Scientist: A lone phenylalanine sits amid the charged and aliphatic side chains of this helical site on the flagellar protein FliJ from Aquibacillus. We start with an 85-residue minibinder against it.

The target sequence is: MAAIHSYHKILTVREREKNVAQSAYSQSVESFEKIANQLYELLKQKEAMEENYQVQLCGNGTVSTLLSHSDYLLRLKAQIALLEKKVNKARTEMNGKQEELTEAHKEVKKIEKLMEQKRQYDLTIKWKQEANLMDETSVLQFINRKDR

The starting binder is: GSEELEREARRIARRARRKYRRVRRKLRRGGHDPLDARKVKLWLFLIVMYYRLFRTAGSDAEKAEIVRNMEINEADLDRAVARIE

Colleague: That phenylalanine is the target's Phe32, and the binder faces the site with its second and third helices. All the structures here are models, and their effects on binding are computed rather than measured.

Scientist: For predicted binding, is the T56S variant an upgrade or a downgrade?

Colleague: Neither; a sideways move. The binder's Thr56, on helix 2, hydrogen-bonds to the target's Glu50. Serine keeps the hydroxyl and the bond, so the methyl group seems dispensable. The starting design stays.

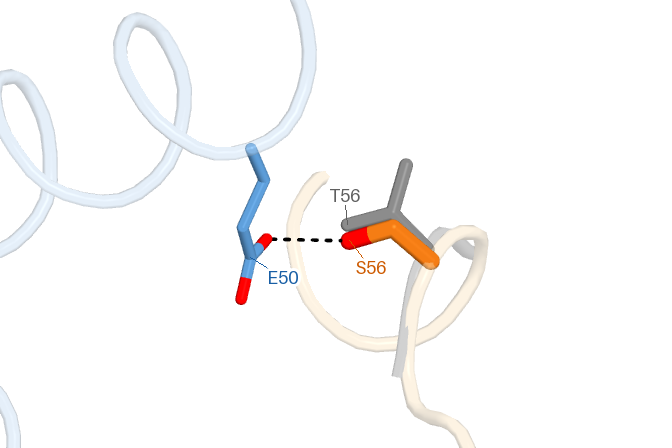
T56S beside the target's Glu50, with the old side chain gray, the new one orange and target residues blue. Only one of the repeated predictions is pictured each time, with dashes for its possible hydrogen bonds; some don't hold up in repeat predictions, and the text doesn't count them.

Scientist: Should D76E be considered a downgrade from the best design so far?

Colleague: Yes, a predicted downgrade. On helix 3, the binder's Asp76 forms a salt bridge with the target's Arg91. The longer glutamate keeps it and adds a hydrogen bond to the target's Asn95. Meanwhile Arg91 gains contact with the binder's Trp43 but loses its bond to the binder's Asn73. That trade may be unfavorable, though the contacts don't settle it.

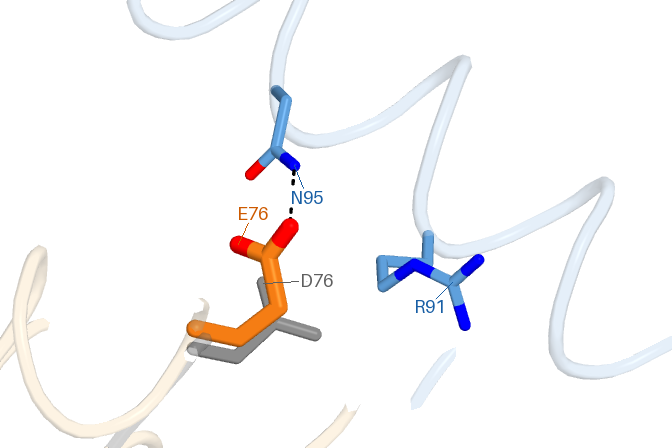
D76E with the target's Arg91 and Asn95.

Scientist: Does the L46I variant retain less predicted affinity?

Colleague: Yes, much less. The binder's Leu46, in the middle of helix 2, rests against the target's Leu39 and Tyr40. Isoleucine only grazes the target's Ala36, and the binder's Trp43 loses the target's Met94. Isoleucine is just as large but branches nearer the backbone, so shape probably matters here as well as hydrophobicity.

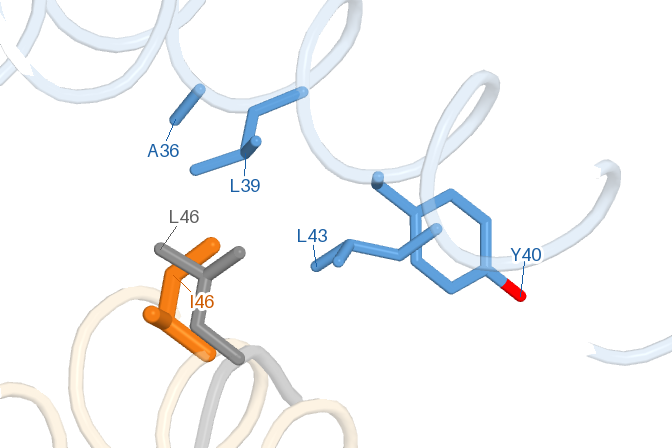
L46I with the target's Ala36, Leu39, Tyr40 and Leu43.

Scientist: Is Y50L/R52S/L53R/R79E an upgrade or a downgrade?

Colleague: A large predicted downgrade, with no reliable placement on the target. Beforehand, the binder's Tyr50 hydrogen-bonds to the target's Glu84, Arg52 pairs with its Glu47, and Tyr50 and Leu53 both cover its Leu43. The binder's Arg79 is peripheral. Losing polar partners while putting a charge on a hydrophobic patch could explain it, but no single change can be blamed.

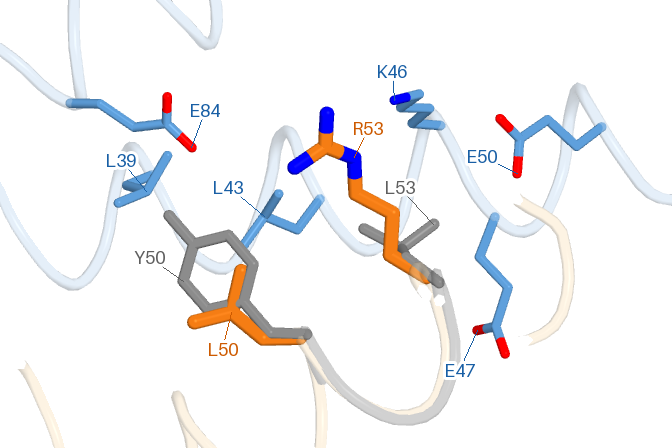
L53R and Y50L overlaid on the earlier pose, with the target's Leu39, Leu43, Lys46, Glu47, Glu50 and Glu84.

Scientist: Should we count L35A/Y50F/E62L/R83Q as a downgrade?

Colleague: Yes, a large one in the predictions, and the binding position is uncertain. Alanine removes most of the binder's Leu35, which lies against the target's Tyr25, Ser26 and Val29. Phenylalanine lacks Tyr50's bonding hydroxyl, E62L removes the charge paired with the target's Lys46, and R83Q shortens a side chain touching its Gln98. Any of these could contribute.

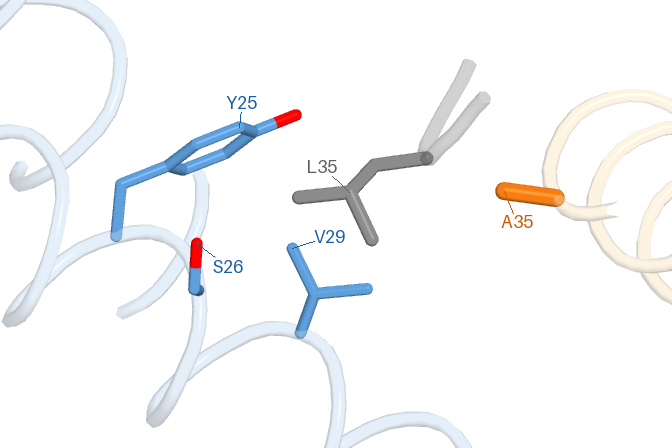
L35A overlaid on the earlier pose, with the target's Tyr25, Ser26 and Val29.

Scientist: Does F45L/M49I/T56S/I72E retain less predicted affinity than the best design so far?

Colleague: No, it holds more, and all four changes carry forward. The binder shifts on the target. Where Phe45 touched the target's Tyr40, Leu45 also reaches Ala36 and Asn37. Ile49 keeps the target's Tyr40 and Leu43, exchanging methionine's contacts with Lys44 and Glu47 for Ala36 and Leu39. The binder's Leu46 now meets the target's Phe32.

Ser56 and Glu72 only brush the target, the latter at Arg91, where isoleucine used to pack. A better hydrophobic fit is a plausible reason, but the credit belongs to the set.

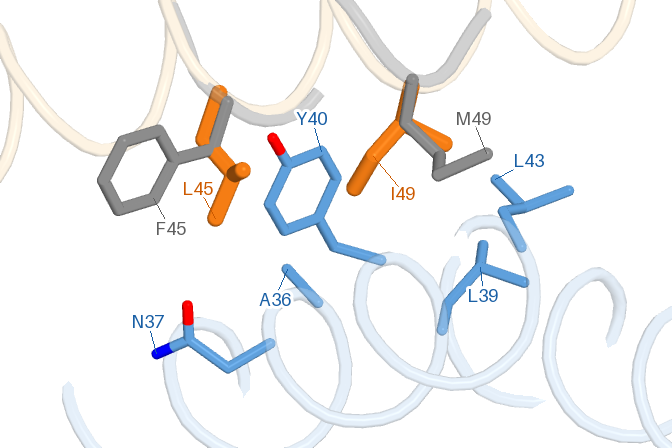
M49I and F45L, with the old binder overlaid on the new pose, beside the target's Ala36, Asn37, Leu39, Tyr40 and Leu43.

Scientist: Is L35Y/K39D/Y50L/E72I an upgrade or a downgrade?

Colleague: A large predicted downgrade, and no dependable docked structure emerges. The binder's Lys39 had hydrogen-bonded to the target's Tyr25, and Tyr50 now bonds to its Asn88. Short, acidic aspartate and nonpolar leucine are unlikely substitutes. Position 35 also grows bulkier beside the target's Val29, while 72 reverts to isoleucine. Their effects can't be separated.

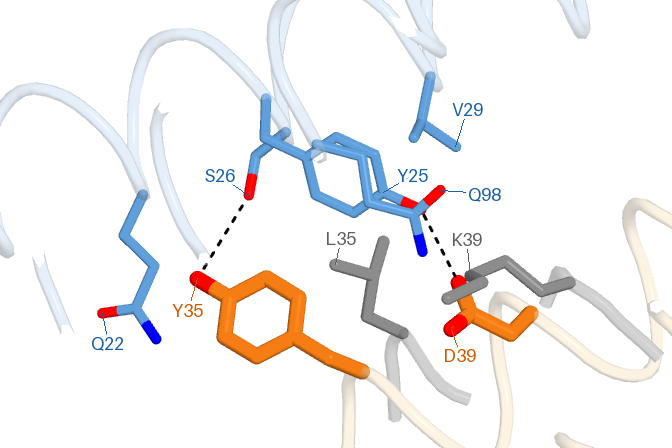
L35Y and K39D with the target's Gln22, Tyr25, Ser26, Val29 and Gln98.

Scientist: Would K39Y/W43Q/L53E/N73Y count as a downgrade?

Colleague: Yes, a large predicted one. The binder's Trp43 sits against the target's Phe32, Arg91 and Met94, which glutamine hardly reaches. Glu53 gains a salt bridge to the target's Lys46 but brings negative charge near its Glu84, where leucine had packed. Tyr39 gives up the bond to the target's Tyr25 for one to Asn95, and Tyr73 bonds to its Asn88 instead of Arg91. The new polar contacts apparently can't offset lost packing and charge repulsion.

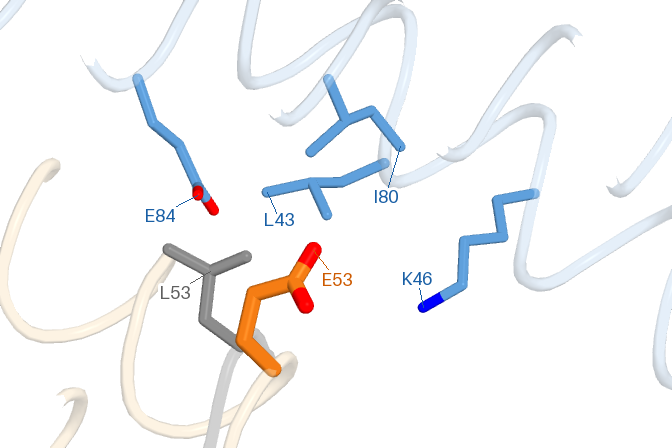
L53E with the target's Leu43, Lys46, Ile80 and Glu84.

Scientist: Does L42Y/V48F/R52M/N73E retain less predicted affinity?

Colleague: Yes, far less, and its placement is unresolved. Larger rings replace the binder's Leu42, against the target's Phe32 and Glu33, and Val48, at the fringe of its Tyr40. Methionine can't reproduce Arg52's salt bridge to the target's Glu47, and N73E alters a partner of its Arg91. Crowding and lost charge pairing are both possible causes.

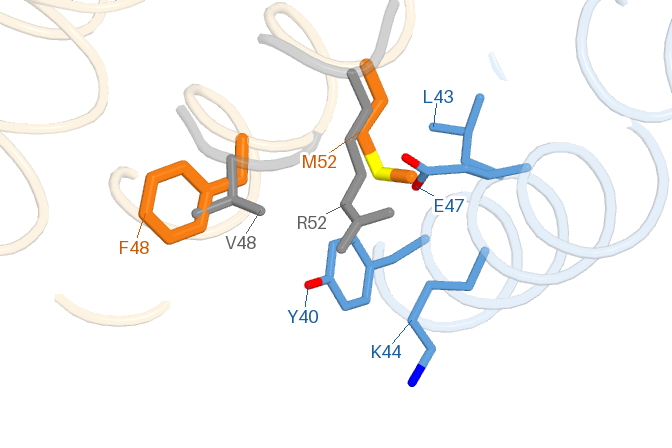
R52M and V48F with the target's Tyr40, Leu43, Lys44 and Glu47.

Scientist: Is W43F an upgrade or a downgrade?

Colleague: A predicted upgrade, and it becomes the best design so far. Phenylalanine keeps tryptophan's contacts with the target's Phe32, Arg91 and Met94. Nearby, the binder's Lys39 gains the target's Met94 and a hydrogen bond to Gln98, and Leu46 gains its Ala36, though the binder's Arg38 and Leu45 lose some packing. The smaller ring may let its neighbors settle better while still covering this hydrophobic spot.

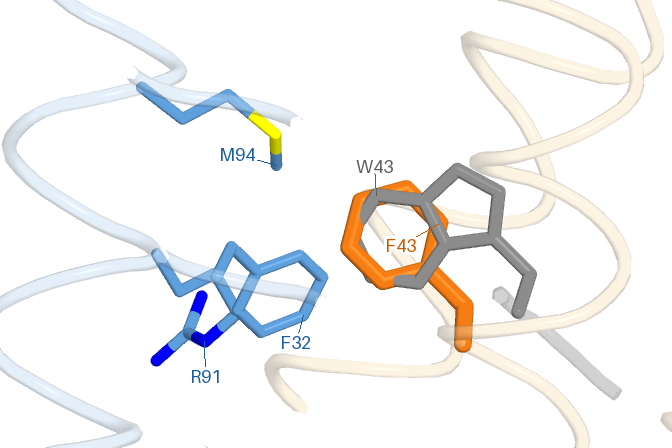
W43F with the target's Phe32, Arg91 and Met94.

Scientist: Should L35Y/R38S/K39L/I49T be considered a downgrade?

Colleague: Yes, a large predicted downgrade. Tyr35 leaves the target's Tyr25 and bonds to Glu30. Ser38 reduces a salt bridge with the target's Glu33 to a hydrogen bond. Leu39 touches the target's Val29 and Phe32 but cannot make lysine's bonds to Tyr25 and Gln98. The smaller, more polar Thr49 keeps the target's Leu43 while losing Leu39 and Tyr40. The damage may be spread along helix 2.

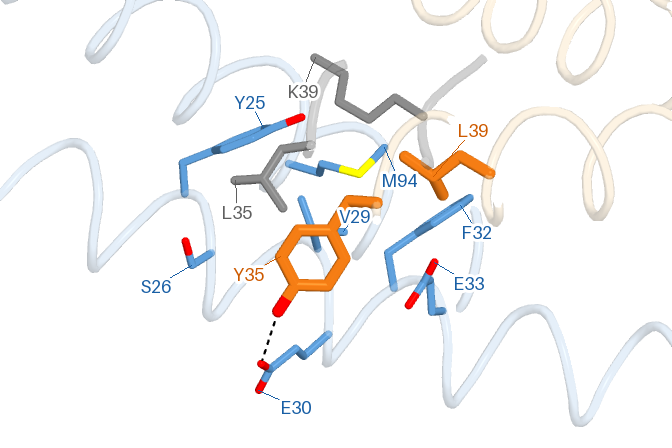
L35Y and K39L with the target's Tyr25, Ser26, Val29, Glu30, Phe32, Glu33 and Met94.

Scientist: Does L42A retain less predicted affinity?

Colleague: No, about the same. Alanine still touches the target's Phe32 but loses Glu33. The binder's Arg38 now packs against Glu33, and Leu45 against the target's Ala36 and Asn37, so neighbors may compensate. Leu42 stays.

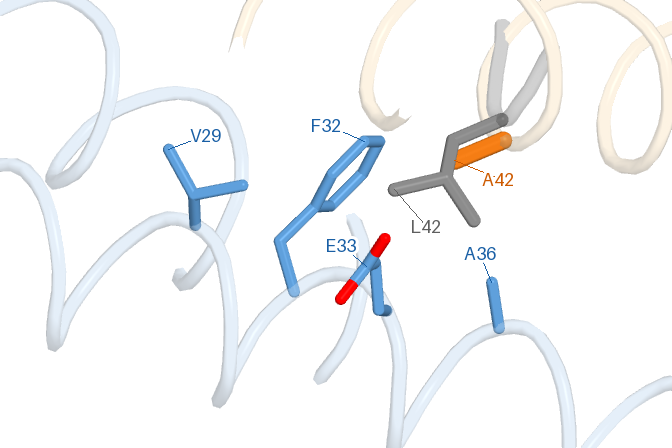
L42A with the target's Val29, Phe32, Glu33 and Ala36.

Scientist: Is R10E/I49R/R52S/D76E an upgrade or a downgrade?

Colleague: A predicted downgrade. Arg49 takes over the salt bridge with the target's Glu47, to which Ser52 only hydrogen-bonds, but loses isoleucine's contact with the target's Leu39. The binder shifts, pulling its Leu46 off the target's Phe32 and its Phe43 off Met94, which may be the cost. Position 10, on helix 1, makes no lasting contact either way. Glu76 keeps aspartate's partners, though that change was unfavorable alone earlier.

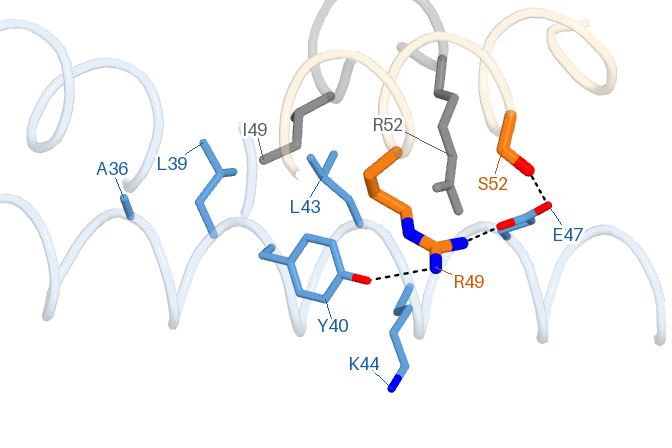
I49R and R52S with the target's Ala36, Leu39, Tyr40, Leu43, Lys44 and Glu47.

Scientist: Should we regard K39W as a downgrade?

Colleague: Yes, a large one by prediction. Tryptophan keeps lysine's contacts with the target's Tyr25, Val29 and Met94, but loses the bond to Gln98. The binder's Phe43 also comes away from the target's Phe32 and Arg91, and Leu35 from its Ser26. A rigid double ring probably disturbs neighbors that a slender, flexible lysine accommodates.

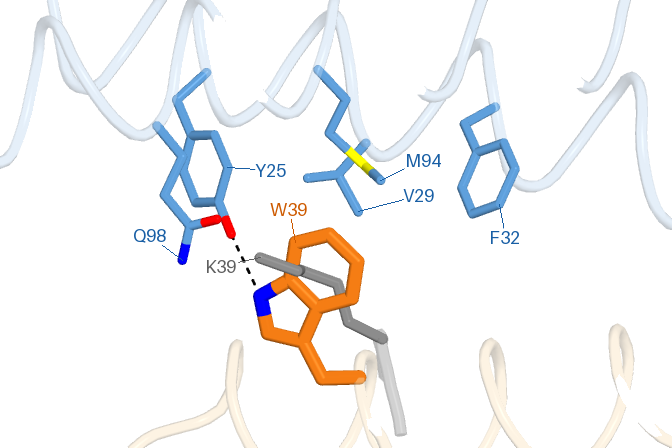
K39W with the target's Tyr25, Val29, Phe32, Met94 and Gln98.

Scientist: Does S56D retain less predicted affinity?

Colleague: No, essentially the same. The binder's Ser56 now hydrogen-bonds to the target's Lys46. Aspartate makes that a salt bridge but sits near the target's Glu50, so attraction and repulsion may cancel. Serine stays.

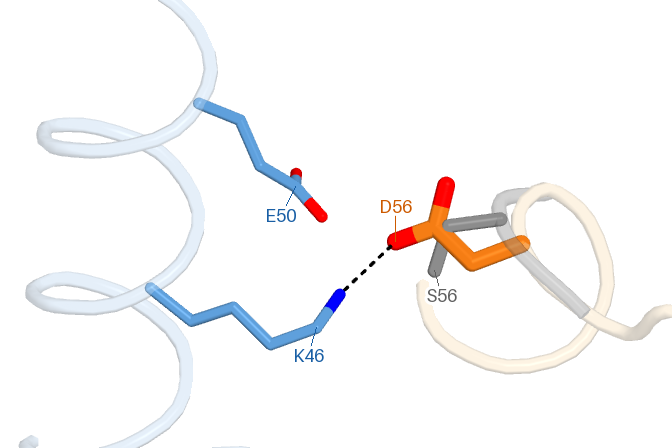
S56D with the target's Lys46 and Glu50.

Scientist: Is L45N an upgrade or a downgrade?

Colleague: Neither; a sideways move in the predictions. The binder's Leu45 touches the target's Tyr40, whereas asparagine finds no consistent partner. That contact seems to contribute little, and leucine stays.

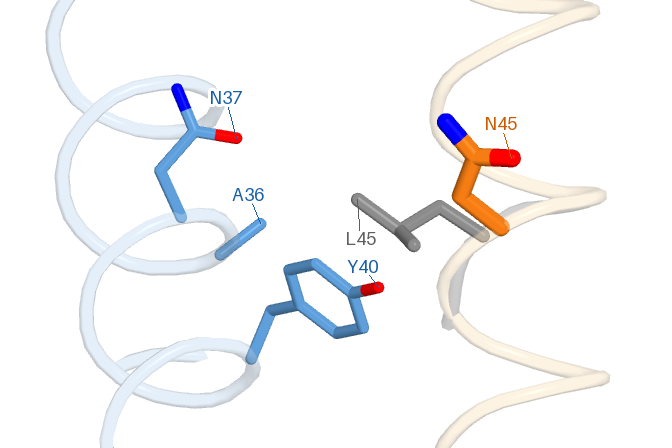
L45N with the target's Ala36, Asn37 and Tyr40.

Scientist: Which design is best overall?

Colleague: The one carrying W43F/F45L/M49I/T56S/I72E. Its interface is confidently modelled, and it is predicted to bind far better than the start.

Its sequence is: GSEELEREARRIARRARRKYRRVRRKLRRGGHDPLDARKVKLFLLLIVIYYRLFRSAGSDAEKAEIVRNMEENEADLDRAVARIE

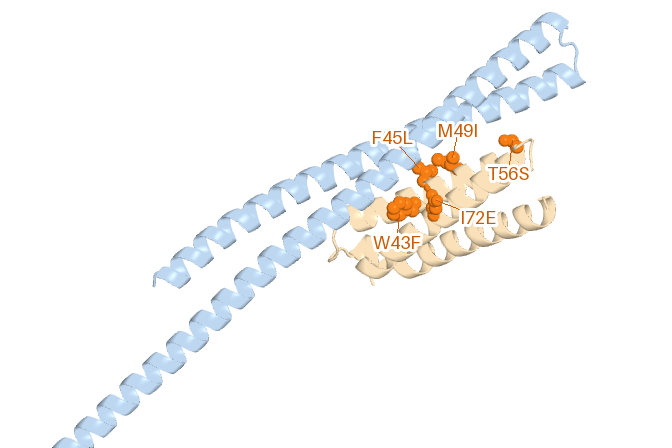
The final complex, with the target pale blue, the binder pale orange and side chains that differ from the start as orange spheres.

Scientist: What does this target want from a binder?

Colleague: The predictions favor well-fitted hydrophobic side chains along helix 2: phenylalanine at 43 against the target's Phe32 and Met94, and leucine at 46 against its Phe32, Ala36 and Val87. Beside them, lysine at 39 bonds to the target's Tyr25 and Gln98. Single changes support these three choices.

Evidence from combined changes suggests keeping the binder's Leu35 near the target's Val29, Ile49 and Leu53 over its Leu43, and Tyr50 bonded to its Asn88. Complementary charges border this core, with the binder's Arg38 and Arg52 facing the target's Glu33 and Glu47, and its Glu72 and Asp76 facing Arg91.

Binder positions 42, 45 and 56 tolerate the smaller or polar replacements tried singly. The predictions argue against isoleucine at 46, tryptophan at 39 and glutamate at 76 and, less conclusively, against trading the hydrophobic side chains at 43, 49 and 53 for polar or charged ones.